# Mutating a minibinder against a halobacterial acetyltransferase

The target is a GNAT family acetyltransferase from Halobacteria.

Target sequence: MEITLASTGQVDDVTELWIELARGQRSHGSHILPEENRSTARDAVLRHTVADELAVAVVDRTVVGFVMFTVETGEYRQDRTRGLIRNIYVRPDDRNEGIGTALLEAAESELADRDADCVTLEAMADNDAARRFYRRHGYEPHRVAFEKSTESDTL

Starting binder sequence: MSKKEKKRLKLMAEVKQMIKSLYQVEVIVTQEYNKRKKKLSGKRRKRAKRIHKEVLEIFKQSIKDLKAELAELEAQ

Predicted starting complex, target first:
């Protein structure tokens, strides 16, 4: 297993993994359409590749996981510089081999090198496996997002 | 206008927007590269320059492919 910053030759492989991630998130209530966002996802992968904000996990010359991250910028001044992990994904067949930990640690190291004081991420509320994984790595809940349907019955 | 013609025109509009978006993202990518290279040295700086060049070529090819698709739709 090798963790490296992505090259442009890996952009299409990472985009496919992004689609797989988006599909899996649907079962947890994500509103993000997978295939319909392929072009947008590829553009994001390219942007993060240029900025050294994308790391890949390679096993036997196959990209089996990735992590996409950035130093958070925003409209409001804050008392901390926050790193944001946008996505982290390992293919199901390659899970439980320490790859997710290696990707997470690589992103945390890159963000720390860029003066991030903390690292933040989001997980779907009912994705228990992801939430357990992040708790094991020292993450605690910080912000909660709530959702309510506005649909009414048609009479 | 037929249902097929409406679908064709919608696809053409989508392809035109994708081309426009790629040009806009190219500007952003170059701005990010210029900002980041000022903070890099040695091996990391050489990598950033190479990656930026490679990404620009990818955008150029993607735009070329989309323009070919648009031309096919226009000819229908």
């Amino acid at each position: 297993m090798e963790i490296t910053l992505a090259s442009t030759g890996q952009v299409d492989d990472v985009t496919e993994l992004w689609i797989e991630l988006a599909r899996g998130q649907r079962s947890h209530g994500s509103h993000i359409l997978p295939e319909e966002n392929r072009s947008t996802a590829r553009d994001a992968v390219l942007r993060h590749t240029v900025a050294d904000e994308l790391a890949v996990a390679v096993v036997d010359r196959t990209v089996v996981g990735f992590v996409m991250f950035t130093v958070e910028t925003g409209e409001y001044r804050q008392d901390r510089t926050r790193g944001l992990i946008r996505n982290i994904y390992v293919r199901p067949d390659d899970r439980n081999e320490g790859i997710g930990t290696a990707l997470l640690e690589a992103a945390e190291s890159e963000l720390a090198d860029r003066d991030a004081d903390c690292v933040t991420l989001e997980a779907m509320a009912d994705n228990d496996a992801a939430r357990r994984f992040y708790r094991r790595h020292g993450y605690e809940p910080h912000r909660v997002a709530f959702e309510k349907s506005t649909e009414s019955d048609t009479l | 206008m037929s249902k097929k013609e409406k679908k064709r025109l919608k696809l053409m509009a989508e392809v035109k927007q994708m081309i426009k978006s790629l040009y806009q993202v190219e500007v952003i990518v170059t701005q990010e590269y210029n900002k980041r290279k000022k903070k890099l040295s040695g091996k990391r700086r050489k990598r950033a320059k190479r990656i930026h060049k490679e990404v620009l070529e990818i955008f150029k090819q993607s735009i070329k492919d989309l323009k070919a698709e648009l031309a096919e739709l226009e000819a229908q």

All structures and binding effects described here are predicted by computer, and none has been measured in a laboratory.

## The binder's two helices and the target's loops

The first mutant, L11R/K43E, scores above the starting design. Binder position 11 lies in helix 1 and position 43 in helix 2, and neither keeps a steady contact with the target before or after mutation, so the contacts do not explain the gain. This mutant becomes the parent, the design on which further mutations are made.

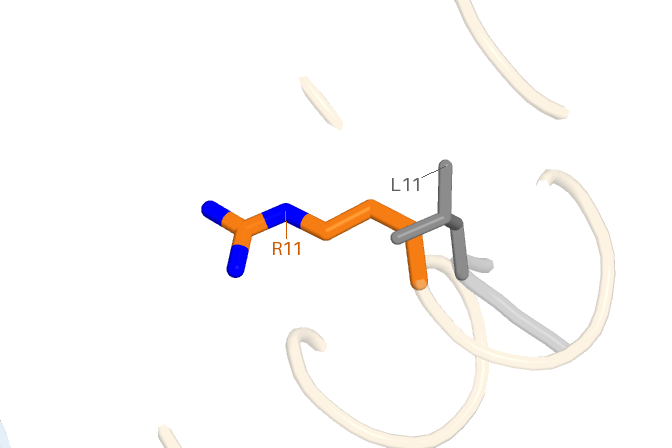
L11R, with the old side chain gray and the new one orange; target residues, blue in the close-ups, are too distant to be drawn here. Each close-up shows one of several predicted models, with close polar atoms joined by dashes; the text goes by what most predictions agree on, which may be fewer bonds.

I51S/E54N, in helix 2, scores far below the parent. The parent's I51 rests against target T8, T49 and V50, while its E54 lies against T8 and hydrogen-bonds to it. The mutant cannot be placed on the target with confidence. Losing nonpolar surface and shortening a hydrogen-bond partner could each loosen this patch, but the pair does not separate the two effects.

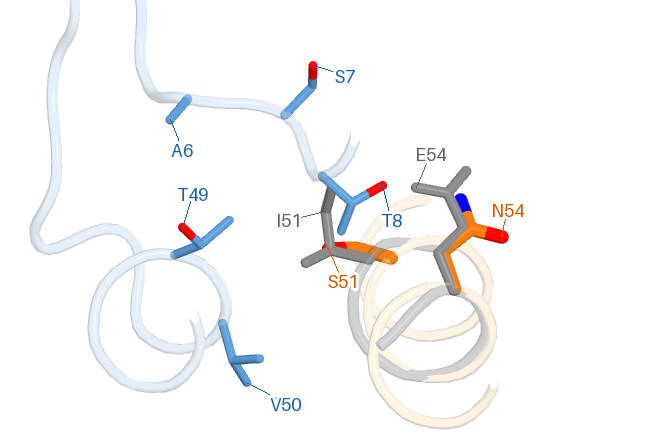
I51S/E54N laid onto the parent's pose, beside target A6, S7, T8, T49 and V50.

R36N/R44F is expected to be a much weaker binder than the parent. Binder R36, in helix 1, hydrogen-bonds to the backbone of target V50, touches A51 and forms a salt bridge with D52. Binder R44, in helix 2, pairs with target E110. Both arginines sit near the like-charged target R114, yet replacing them leaves no reliable pose, which suggests that their attractions together outweigh that repulsion.

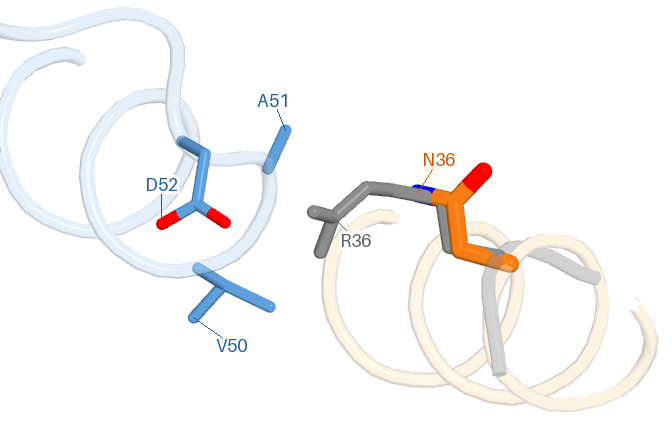
R36N laid onto the parent's pose, with target V50, A51 and D52.

## Around target R47, V50 and A51

I28E/E32I, in helix 1, outperforms the parent in silico. Binder I28 only grazes target R47, whereas E28 forms a salt bridge with it. One turn along, E32 has no steady partner, whereas I32 settles against target R47, V50 and A51. The swap appears to put the charge within reach of the arginine's tip and the hydrocarbon against a largely nonpolar surface. The gain comes despite lost packing between binder V25 and target R47, binder R36 and target D52, and binder I58 and target L46. Both mutations pass into the new parent.

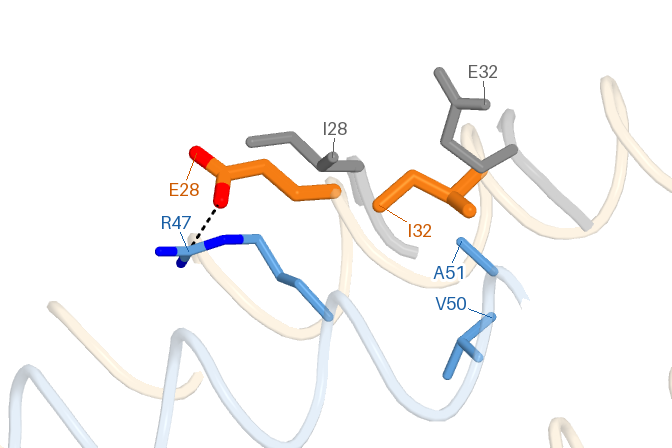
I28E/E32I with target R47, V50 and A51.

I32A/I51V falls far below this parent. Binder A32 merely brushes target A51 and no longer reaches R47 or V50, while V51 keeps target T49 and V50 but gives up T8. Elsewhere, binder R36 loses its hydrogen bond to the backbone of target A51, and binder R47 loses contact with target L5. Trimming these side chains seems to unsettle their neighbors too, though this mutant alone cannot apportion the cost.

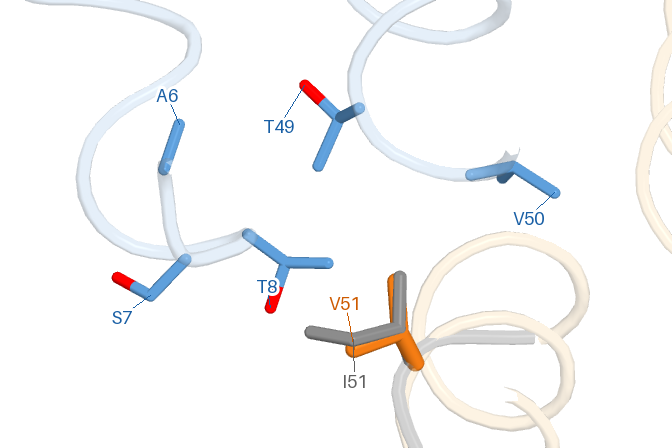
I51V, from I32A/I51V, with target A6, S7, T8, T49 and V50.

L9I/I51V scores about level with the parent and is not kept. Binder position 9, in helix 1, has no lasting target contact with either side chain, and V51 again retains target T49 and V50 without T8. Since valine is tolerated here on the same parent, I32A is the likelier cause of the preceding drop.

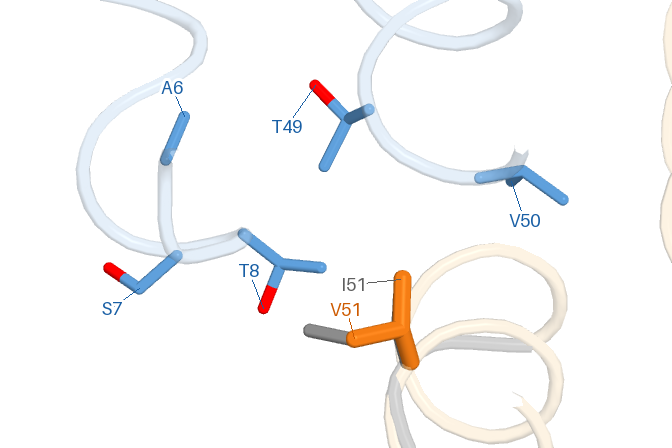
I51V, from L9I/I51V, with target A6, S7, T8, T49 and V50.

R36K underperforms the parent in silico. Lysine preserves the contact with target A51 and the salt bridge with D52, and avoids the close approach to R114, but it lacks the backbone hydrogen bond to A51. Binder R44 also parts from target E110 and R114, and binder R47 from target L5. New contacts, from binder I58 to target L46 and binder S62 to target R42, do not compensate. Positive charge alone seems insufficient at position 36: arginine's broad guanidinium group can engage a carboxylate and a backbone carbonyl at once.

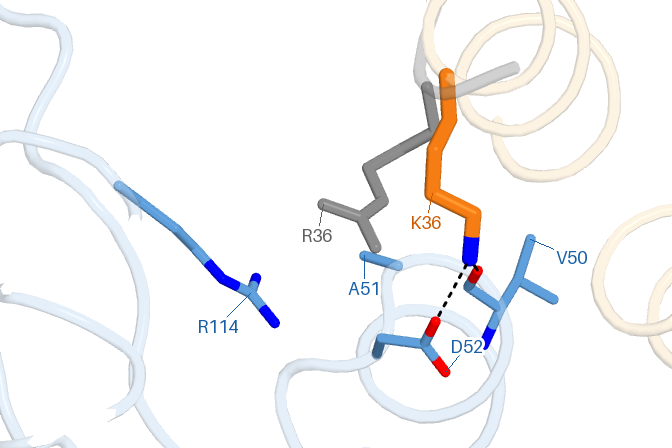
R36K with target V50, A51, D52 and R114.

S21K/V29W, in helix 1, scores far below the parent. Binder S21 makes only glancing contact with target D43, while V29 fits against target R47 and V50. Lysine near an aspartate looks reasonable, but the mutant has no dependable pose. Tryptophan may be too large for the space that valine fills, although an effect of S21K cannot be excluded.

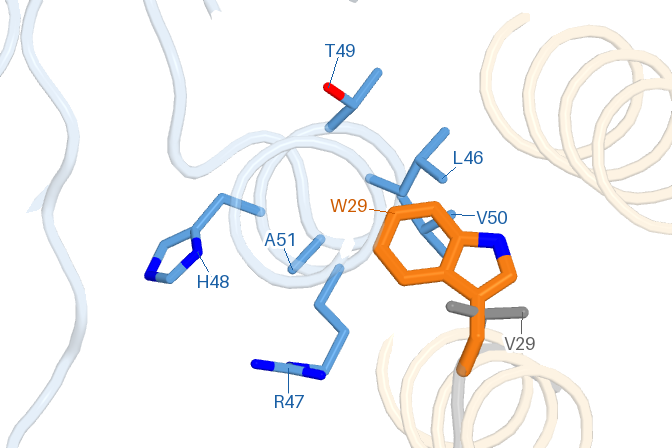
V29W laid onto the parent's pose, with target L46, R47, H48, T49, V50 and A51.

## Target T8, L46 and D52

E54F/F59W, in helix 2, is expected to bind much more weakly than the parent. Phenylalanine cannot reproduce the hydrogen bond from binder E54 to target T8, and tryptophan enlarges the ring that F59 sets against target L46. With the mutant's placement uncertain, a lost polar contact and crowding are both plausible explanations.

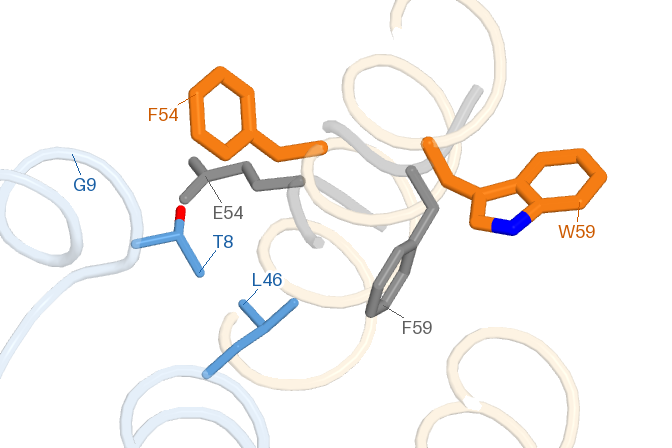
E54F/F59W with target T8, G9 and L46.

F59I scores far above the parent. Isoleucine actually makes less contact with target L46 than phenylalanine does, and the added packing appears on helix 1: binder M18 meets target S39, E28 lies against target R47, and R36 closes on target D52. A smaller side chain at 59 may let the whole binder seat better, which would also fit the poor result of the mutant containing F59W. F59I is carried forward into the parent.

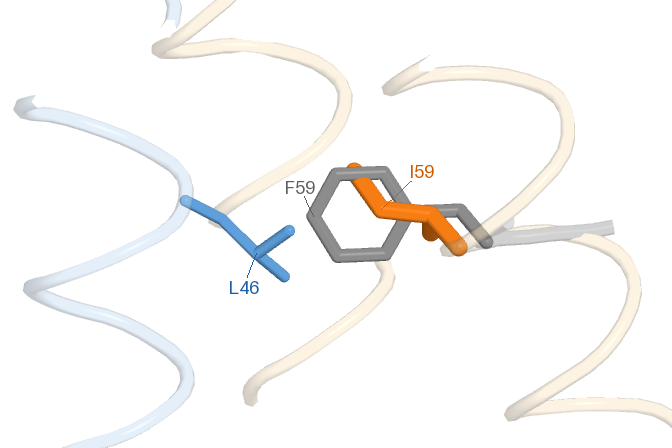
F59I with target L46.

R36H/R47V underperforms the new parent by a wide margin in silico. In the parent, both binder arginines form salt bridges with target D52. R36 also hydrogen-bonds to the backbone of target A51, while binder R47, in helix 2, bonds to the backbone of target A6 and leans on L5. Histidine is shorter and mostly uncharged, and valine has no polar side-chain group. No trustworthy pose emerges, probably because this network is dismantled.

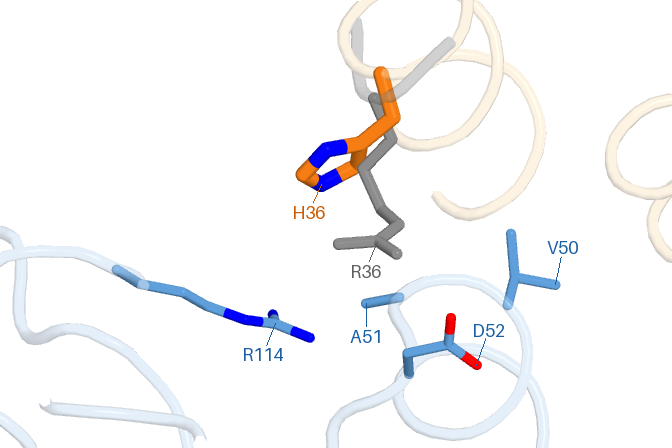
R36H laid onto the parent's pose, with target V50, A51, D52 and R114.

E28I/V55W scores far below the parent. Binder I28 still touches target R47 but cannot form the salt bridge. In helix 2, V55 lies against target L46 and V50, whereas W55 keeps L46, leaves V50 and reaches T8 and V11. Binder R47 gains a hydrogen bond to the backbone of target L5, but binder M18, V25 and V29 lose their respective contacts with target S39, D43 and R47. The large ring may lever helix 1 away, though its effect cannot be separated from that of the missing charge.

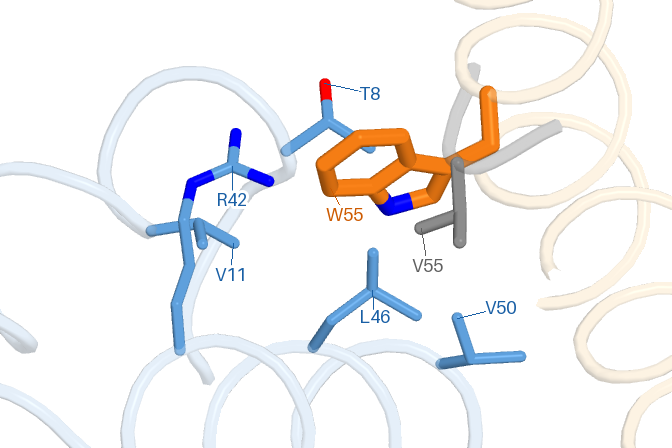
V55W with target T8, V11, R42, L46 and V50.

## The patch formed by target T8, T49 and V50

I51V on its own scores on a par with the parent, which keeps I51. As before, valine stays against target T49 and V50 and lets go of T8. The extra reach of isoleucine seems to contribute little, supporting the reading that I32A is the costly half of I32A/I51V.

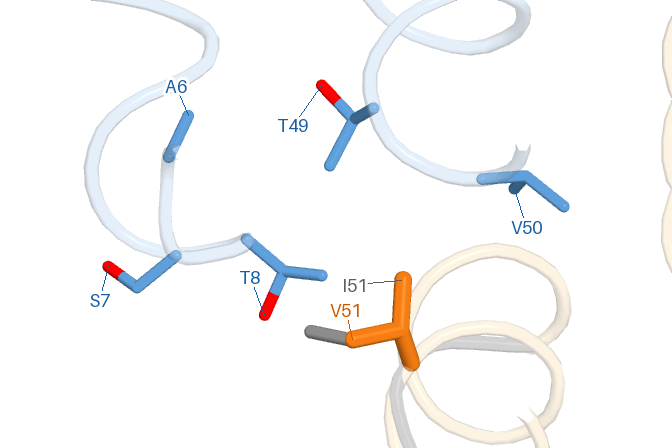
I51V with target A6, S7, T8, T49 and V50.

I51S is expected to bind about as well as the parent and is not adopted. Serine only skims target T8 and V50, so even a well-packed residue such as binder I51 can be dispensable. This points toward E54N, or the combination, as the trouble in I51S/E54N. That mutant has a different parent, however, which may depend more on I51.

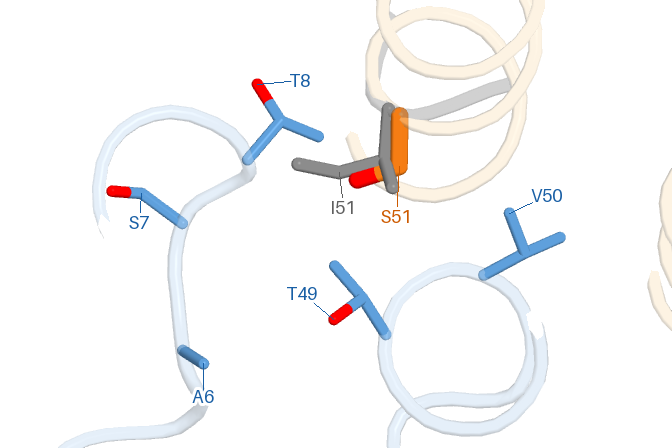
I51S with target A6, S7, T8, T49 and V50.

## Along binder helix 1

K39S makes no appreciable difference in silico, and the parent stays as it is. Neither lysine nor serine at this helix 1 position holds a steady contact with the target, consistent with a charge that plays little part in the interface.

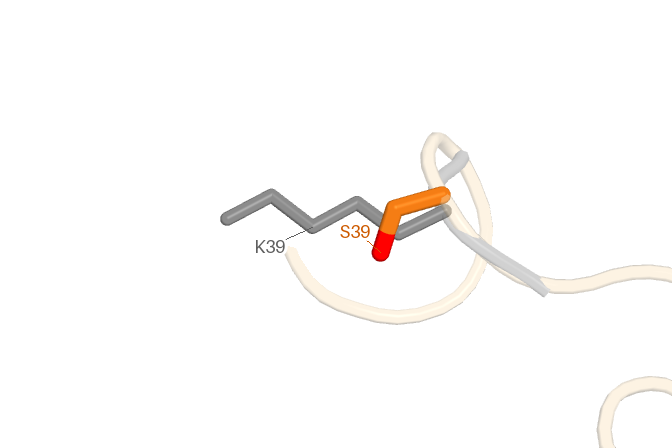
K39S, with no target residue near enough to be drawn.

S21F/E28Y is expected to be a much weaker binder than the parent. Binder F21, like serine, hardly meets target D43, so its bulk adds no real packing. Y28 remains against target R47 but forfeits the salt bridge. Both mutants that replace E28 keep contact with this arginine and still fare badly, which suggests that the negative charge matters, although each carries a second mutation.

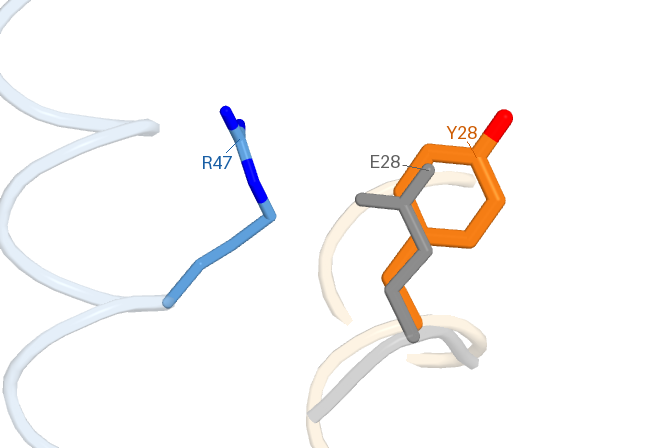
E28Y with target R47.

## The whole interface

The best design overall is L11R/I28E/E32I/K43E/F59I. It scores far above the starting design, and its interface is predicted with confidence.

Final binder sequence: MSKKEKKRLKRMAEVKQMIKSLYQVEVEVTQIYNKRKKKLSGERRKRAKRIHKEVLEIIKQSIKDLKAELAELEAQ

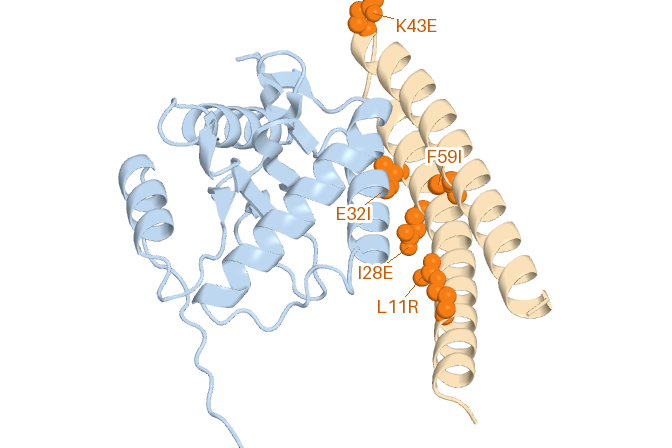
The final complex, with the target pale blue, the binder pale orange and the side chains that differ from the start as orange spheres.

The predictions favor a binder that covers the surface around target V50 with medium-sized aliphatic side chains: valine at binder positions 29 and 55, and isoleucine at 32, where alanine appears too short. At binder position 59, beside target L46, isoleucine is strongly preferred to phenylalanine. Binder M18, V25, I58 and S62 extend the modelled interface, but their preferences are untested.

Around this nonpolar center, the favored designs offer complementary polar groups. Binder E28 pairs with target R47, and binder E54 hydrogen-bonds to target T8. Binder R36, R44 and R47 gather around target D52, with R44 also reaching target E110. The evidence is most direct at position 36, where even lysine falls short; the others are changed only in pairs. Binder position 51 is more forgiving, accepting valine or serine in the final design, and position 39 accepts serine.

The predictions argue against removing these salt bridges and hydrogen bonds, and against crowding the contact face: every mutant with tryptophan at 29, 55 or 59 scores far lower, though always alongside another mutation. What they favor for this target is compact nonpolar packing bordered by well-placed charges, with side chains small enough for both binder helices to lie against it together.